Interviewer: What chemical problem does this site on the DUF5615 domain-containing protein pose?

Designer: Greasy helical side chains lie beside charged residues and a strand, so a binder must cover hydrocarbon while accommodating polar groups. All the structures here are computed, and each verdict on binding comes from their modelled interfaces, not from measurement.

Interviewer: The target reads: MRQKIRFCADEHVAKAVVRGLRQRGVDVLTVLEAGMLGAPDEEHVRRARNEGRVIFTQDDDFLRLHAAGVDHRGIVYAPQQTPVSDIIRGLMLIHQVLDAEEMYGQIEFL

The 72-residue minibinder starts as: MKTKEEIEKYIKIYIEIVIELTIFLRKLKKAKDDDGDDDSEESEHYEPRMQMYMRLLFKVFEKMGDLMKELD

How do we tell their residues apart?

Designer: Substitutions are always in the binder. R2 and everything numbered above 72 belong to the target. Each round is compared with the parent sequence, the best design so far.

Interviewer: We begin with M50L and M52T in helix 3. M50 has no steady target contact, while M52 lies against I94, E108 and L110. What happens?

Designer: The variant is predicted to bind better and becomes the parent sequence. T52 hydrogen-bonds to E108 and the F109 backbone, while L50 stays off the target. A small hydroxyl side chain plausibly suits this polar strand, though neither substitution is tested alone.

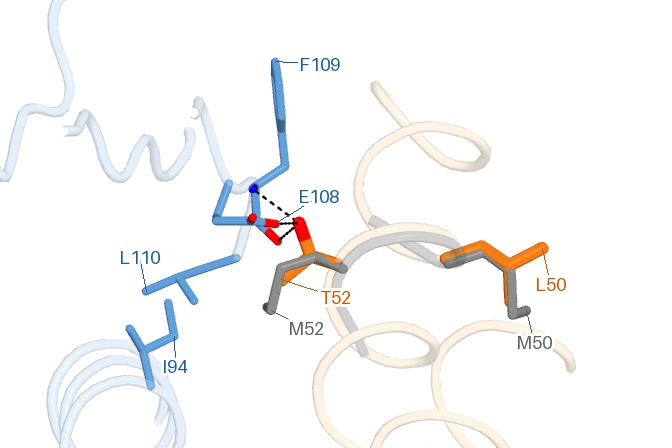
M52T and M50L are shown with target I94, E108, F109 and L110, with old side chains gray, new ones orange and target residues blue. Only one of the repeated predictions is pictured each time, with dashes for its possible hydrogen bonds; the text counts only contacts that most of the models share.

Interviewer: Next come E41Y, R55W and L56M. E41, in helix 2, hydrogen-bonds to Q81. In helix 3, R55 touches L98, bonds to the E102 backbone and pairs with E108, and L56 rests on I94, V97 and L98.

Designer: Predicted binding is about the same, so the parent sequence stays. Y41 spreads over Q81, T82 and P83, W55 trades polar bonds for packing, and M56 also reaches L93. Gains and losses may cancel.

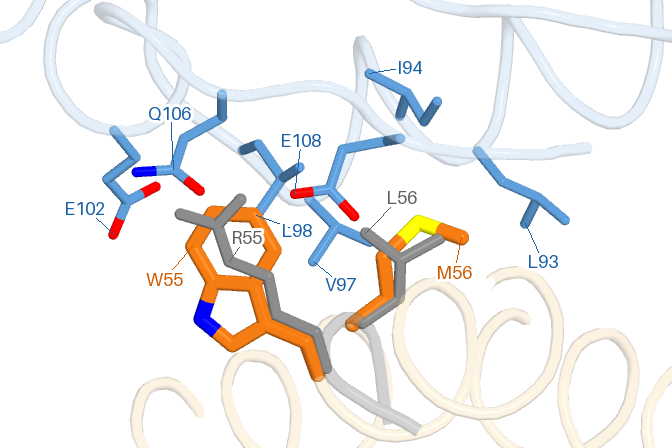
L56M and R55W appear with target L93, I94, V97, L98, E102 and E108.

Interviewer: What about I13L, F24L and L25I in helix 1? Only F24 steadily touches the target, at R89 and L93.

Designer: This trio is predicted to bind better, and all three are carried forward. L24 keeps only R89, and the other two make no steady contact. The contacts don't explain the gain; the helix might simply settle more comfortably.

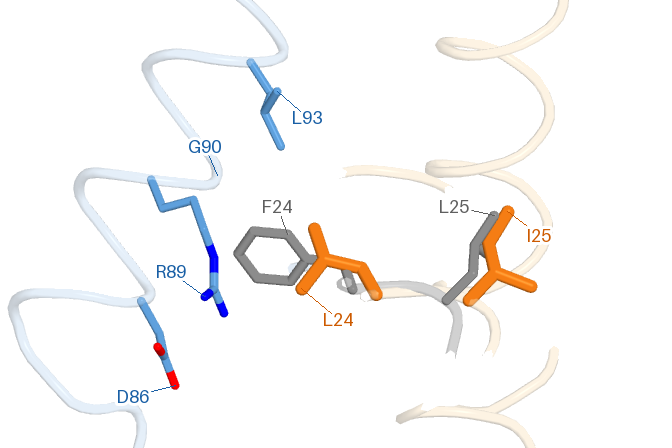
F24L and L25I are drawn with target D86, R89, G90 and L93.

Interviewer: And E20I, P48M and R55T? E20 in helix 1 meets R89 and L93, P48 in helix 3 meets F109, and R55 has its E108 salt bridge.

Designer: The prediction hardly moves, and they are dropped. I20 keeps L93, M48 keeps F109, and T55 only grazes E108. The binder's K63 gains a salt bridge to E102, possibly compensating.

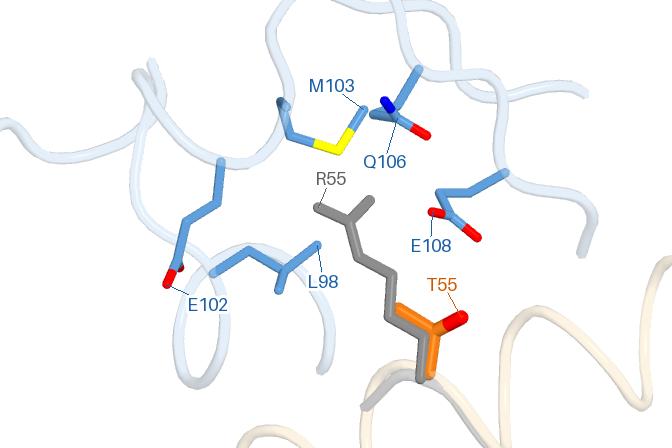
R55T is shown near target L98, E102 and E108.

Interviewer: Take I17V with R49N. I17 in helix 1 covers L93, Q96 and V97. R49 in helix 3 lies along F109 and L110, bonding to the L110 backbone.

Designer: Predicted binding is level, leaving the parent sequence in place. V17 loses V97, while N49 bonds to the F109 backbone instead. That suggests a neutral polar side chain can serve here.

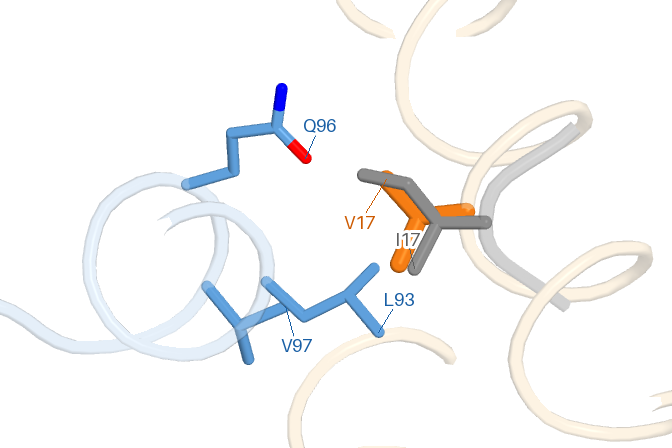
I17V faces target L93, Q96 and V97.

Interviewer: Now L56Y and K59A. L56 contacts L93, I94, V97 and L98, and K59, further along helix 3, touches V97 and L98 and pairs with E102.

Designer: They are predicted to bind far worse. Y56 keeps those neighbors and bonds to E108, but A59 loses the salt bridge, and the binder's I17 slips off L93 and V97. Either the larger ring or the lost charge could be responsible.

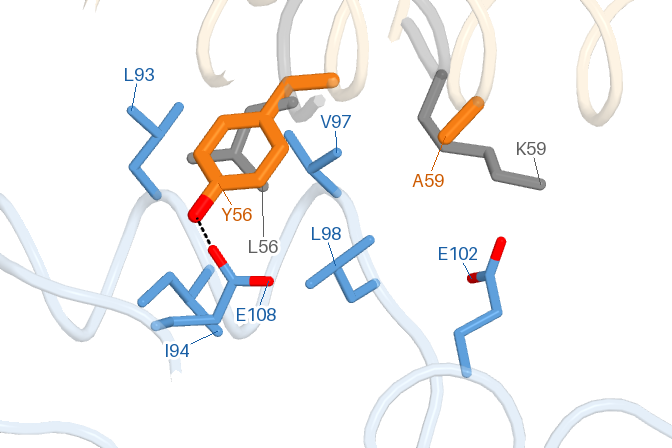
L56Y and K59A are shown with target L93, I94, V97, L98, E102 and E108.

Interviewer: How do P48W, R55K and V60F fare? The old residues touch F109, the L98, E102 and E108 cluster, and V97, respectively.

Designer: Much worse binding is predicted. K55 still pairs with E108, and the new rings keep F109 and V97, yet I17 again leaves L93 and V97. Added bulk may be shifting the binder.

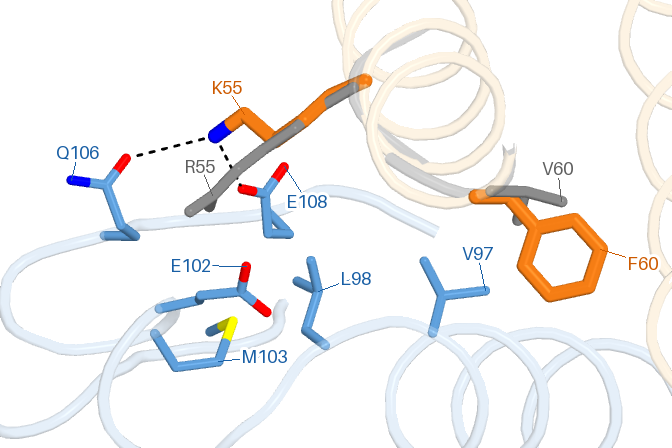
R55K and V60F appear with target V97, L98, E102, Q106 and E108.

Interviewer: Suppose we combine I17V, R55F and L56M, changing both contacts to L93 and V97 at 17 and 56, and the partner of E108.

Designer: There is no real predicted change, and nothing is kept. F55 touches just L98, while M56 retains all the leucine's contacts. Flexible methionine seems to fit the same space.

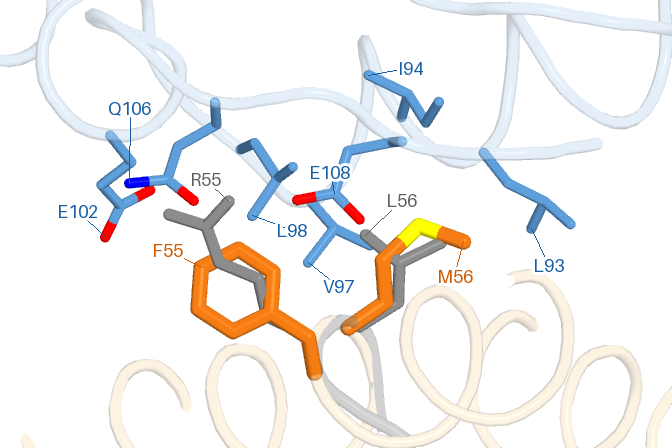
L56M and R55F are drawn with target L93, I94, V97, L98 and E108.

Interviewer: And from the same parent residues, I17V and R55F with L56Y?

Designer: That version is predicted to bind far worse. Y56 bonds to E108 but keeps only V97 of its hydrophobic partners, and the binder's H45, P48 and R49 come off F109. Only position 56 differs from the previous round, so the tyrosine is responsible, probably because its rigid ring fits poorly.

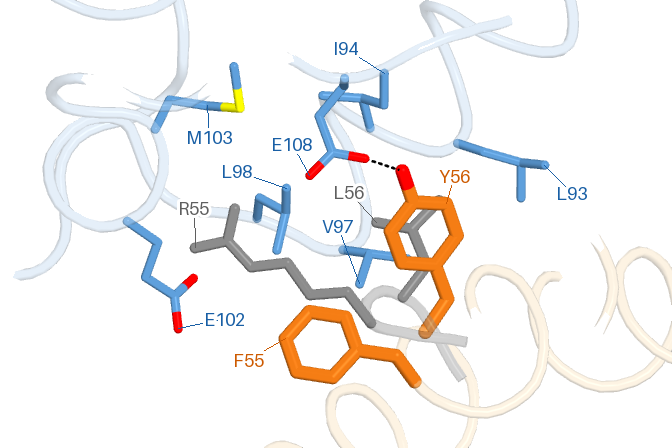
L56Y and R55F sit beside target L93, I94, V97, L98 and E108.

Interviewer: What of Y14S and R49L? Y14 in helix 1 brushes Q96, and R49 holds F109 and L110.

Designer: The pair is predicted to bind worse. S14 has no steady contact, and L49 touches L110 without a backbone bond. Unlike arginine or asparagine, leucine has no side-chain donor, which may matter, although Y14S could contribute.

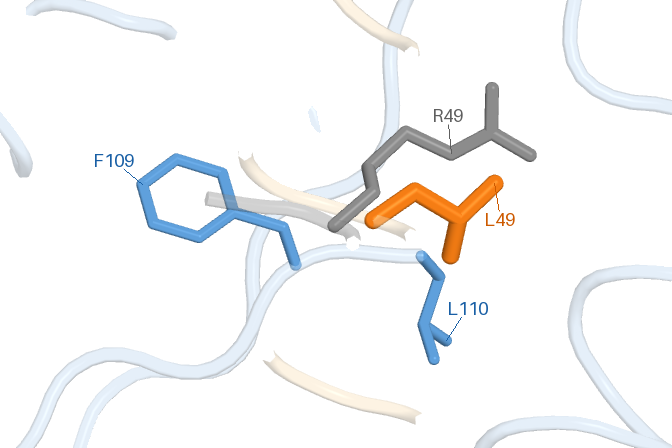
R49L is shown with target F109 and L110.

Interviewer: Then Y14L and R55Q, again replacing the light Q96 contact and the E108 salt bridge?

Designer: The predictions call it a draw, so the parent sequence stands. L14 makes no steady contact, and Q55 hydrogen-bonds to E108. Neither the ring at 14 nor the charge at 55 looks essential.

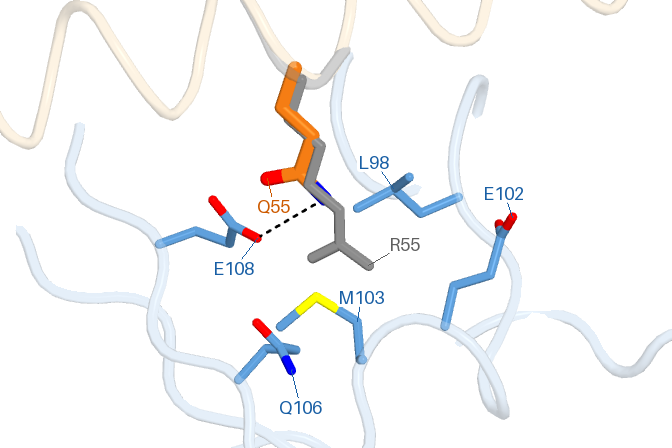
R55Q appears near target L98, E102 and E108.

Interviewer: E70Q changes a helix 3 residue with no steady target contact. Does it register?

Designer: Predicted binding is essentially unchanged, and it is not adopted. Q70 also stays clear of the target, presumably why its charge matters little.

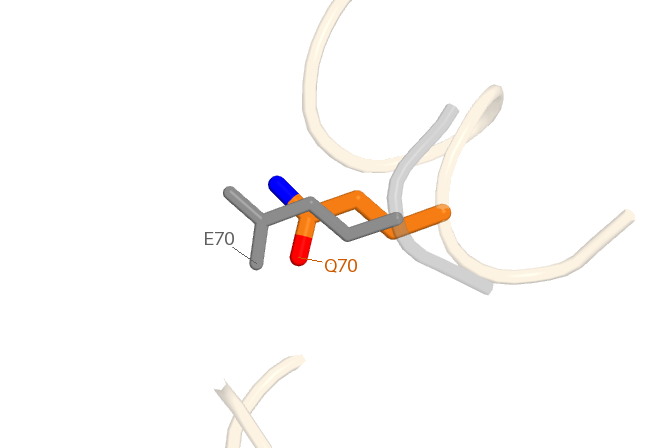
E70Q is shown with no target residue close enough to draw.

Interviewer: Consider P48I, K59H and V60W. P48 touches F109, K59 pairs with E102, and both K59 and V60 touch V97.

Designer: Binding is predicted to be far worse. No reliable bound arrangement emerges, so there are no new contacts to read. Crowding at V97 and a lost charge pair are possibilities.

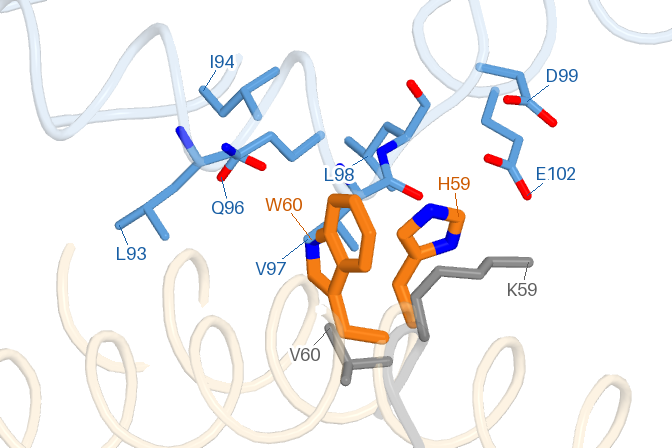
K59H and V60W, laid onto the earlier design's pose, are shown with target V97, L98, D99 and E102.

Interviewer: And T52N, R55N and L56W? T52 bonds to E108 and F109, R55 to E102 and E108, and L56 sits on the hydrophobic patch around I94.

Designer: This too is predicted to bind much worse, with the binder's placement uncertain. Given the tyrosine result, I suspect tryptophan at 56, but the asparagines cannot be cleared.

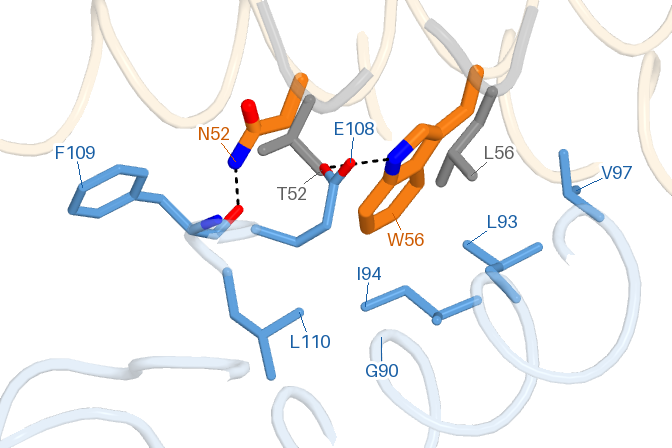
L56W and T52N are drawn with target L93, I94, V97, E108, F109 and L110.

Interviewer: Next are R55Y, V60W and K63F, all in helix 3. R55 pairs with E108, while V60 and K63 touch V97.

Designer: The set is predicted to bind worse. Y55 keeps only L98, W60 stays on V97, and F63 meets R2. Every variant with a ring at 60 has lost ground, hinting at limited room, though other substitutions always accompany it.

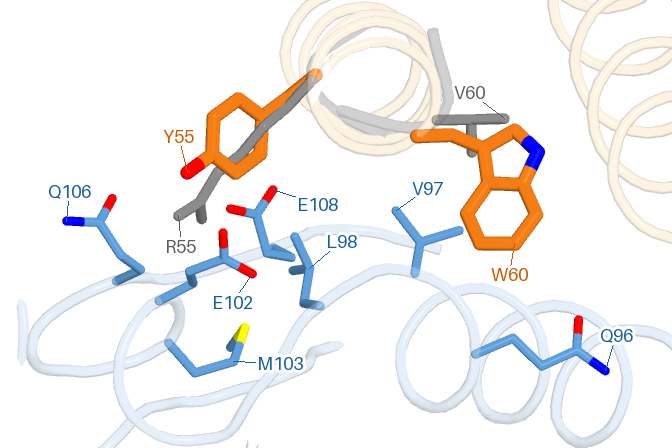
R55Y and V60W appear with target V97, L98, E102 and E108.

Interviewer: What about Y10R alone? Y10, in helix 1, has no steady target contact.

Designer: It is predicted to bind better and joins the parent sequence. R10 just brushes Q96, while the binder's K63 gains salt bridges to D99 and E102 and a bond to the V97 backbone. Those also appeared with Y14S and R49L, so they are not a sufficient explanation. Extra positive charge may suit this acidic neighborhood.

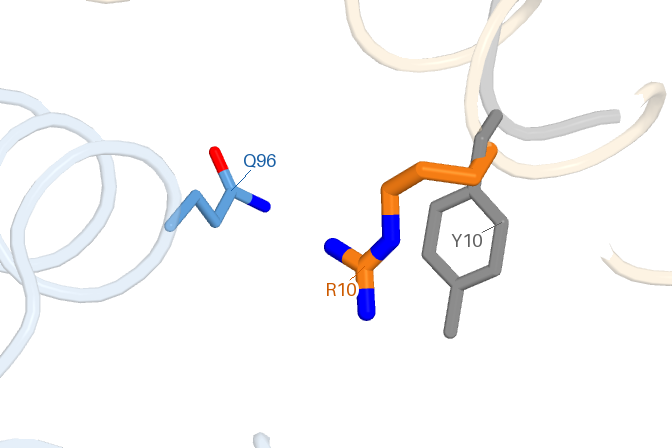
Y10R is shown with target Q96.

Interviewer: Also in helix 1 are L13Y, E20Q and L21K. L13 grazes Q96, E20 lies on R89 and L93, and L21 on L93.

Designer: The prediction is for far worse binding. Y13 bonds to Q96, but Q20 and K21 scarcely reach the target, and the binder's I17 and L24 lose contacts. Putting a charge beside greasy L93 is one likely cost.

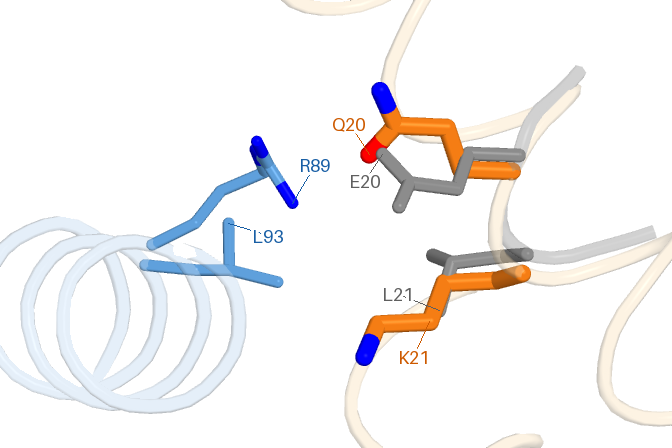
E20Q and L21K, with the old binder laid onto the new pose, face target R89 and L93.

Interviewer: What does P48I do by itself, where proline touches F109?

Designer: It is predicted to bind worse. I48 still touches F109, but the binder's loop residue H45 moves from F109 to P79. Branched isoleucine may suit this early part of helix 3 less well than proline.

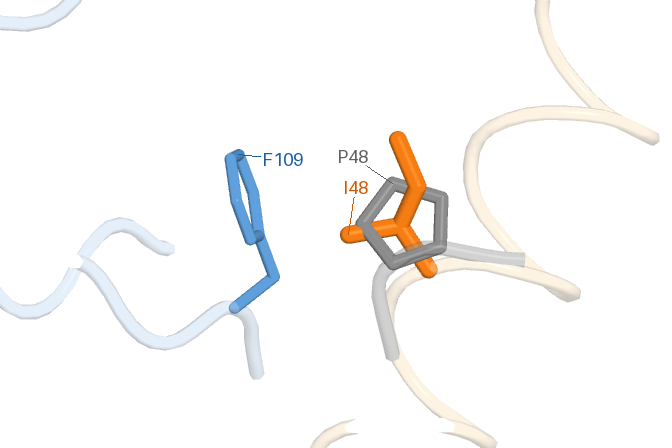
P48I sits beside target F109.

Interviewer: And P48K, R49N and D66E? P48 and R49 lie on F109, R49 also holds L110, and D66 in helix 3 has no steady contact.

Designer: Predicted binding is comparable, so the parent sequence remains. K48 touches F109, N49 bonds to its backbone, and E66 pairs with R2. H45 moves to P79 here too, so that shift alone probably doesn't explain the isoleucine result.

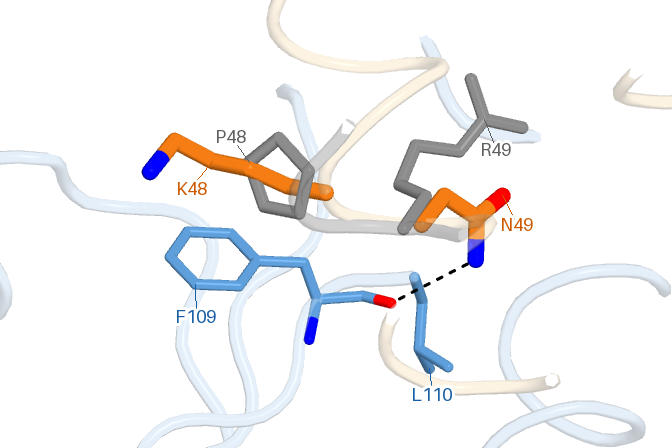
R49N and P48K are drawn with target F109 and L110.

Interviewer: Which design comes out best?

Designer: The one with Y10R, I13L, F24L, L25I, M50L and M52T, which has a confidently modelled interface and is predicted to bind far better than the start.

Its sequence is: MKTKEEIEKRIKLYIEIVIELTILIRKLKKAKDDDGDDDSEESEHYEPRLQTYMRLLFKVFEKMGDLMKELD

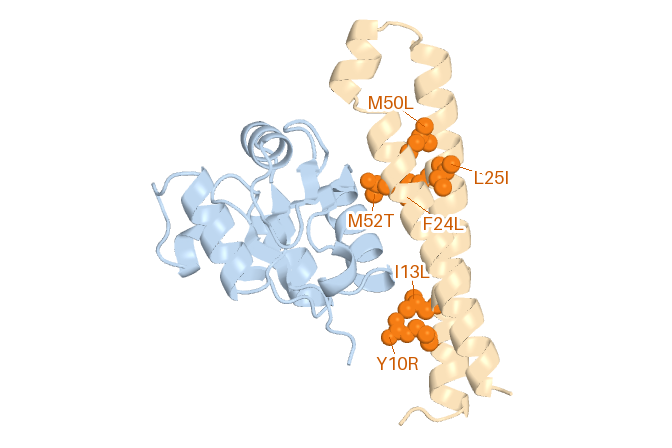
The final complex has the target pale blue, the binder pale orange and side chains that differ from the start as orange spheres.

Interviewer: So what does this target want from a binder?

Designer: The predictions favor aliphatic side chains at binder positions 17, 21, 56 and 60 over the target's L93, I94, V97 and L98, with leucine or methionine at 56. Along E108 to L110, they favor threonine at 52, a hydrogen-bond donor at 49, and proline over isoleucine at 48. The best design also has E20 and L24 against R89, lysines at 59 and 63 pairing with acidic loop and helix residues, and arginine at 10. Position 55 appears tolerant.

Avoid tyrosine at 56 and, on evidence from combined substitutions, tryptophan there, rings at 60, lysine at 21 and loss of the lysine at 59. In these models, a new hydrogen bond does not make up for disturbed hydrophobic packing.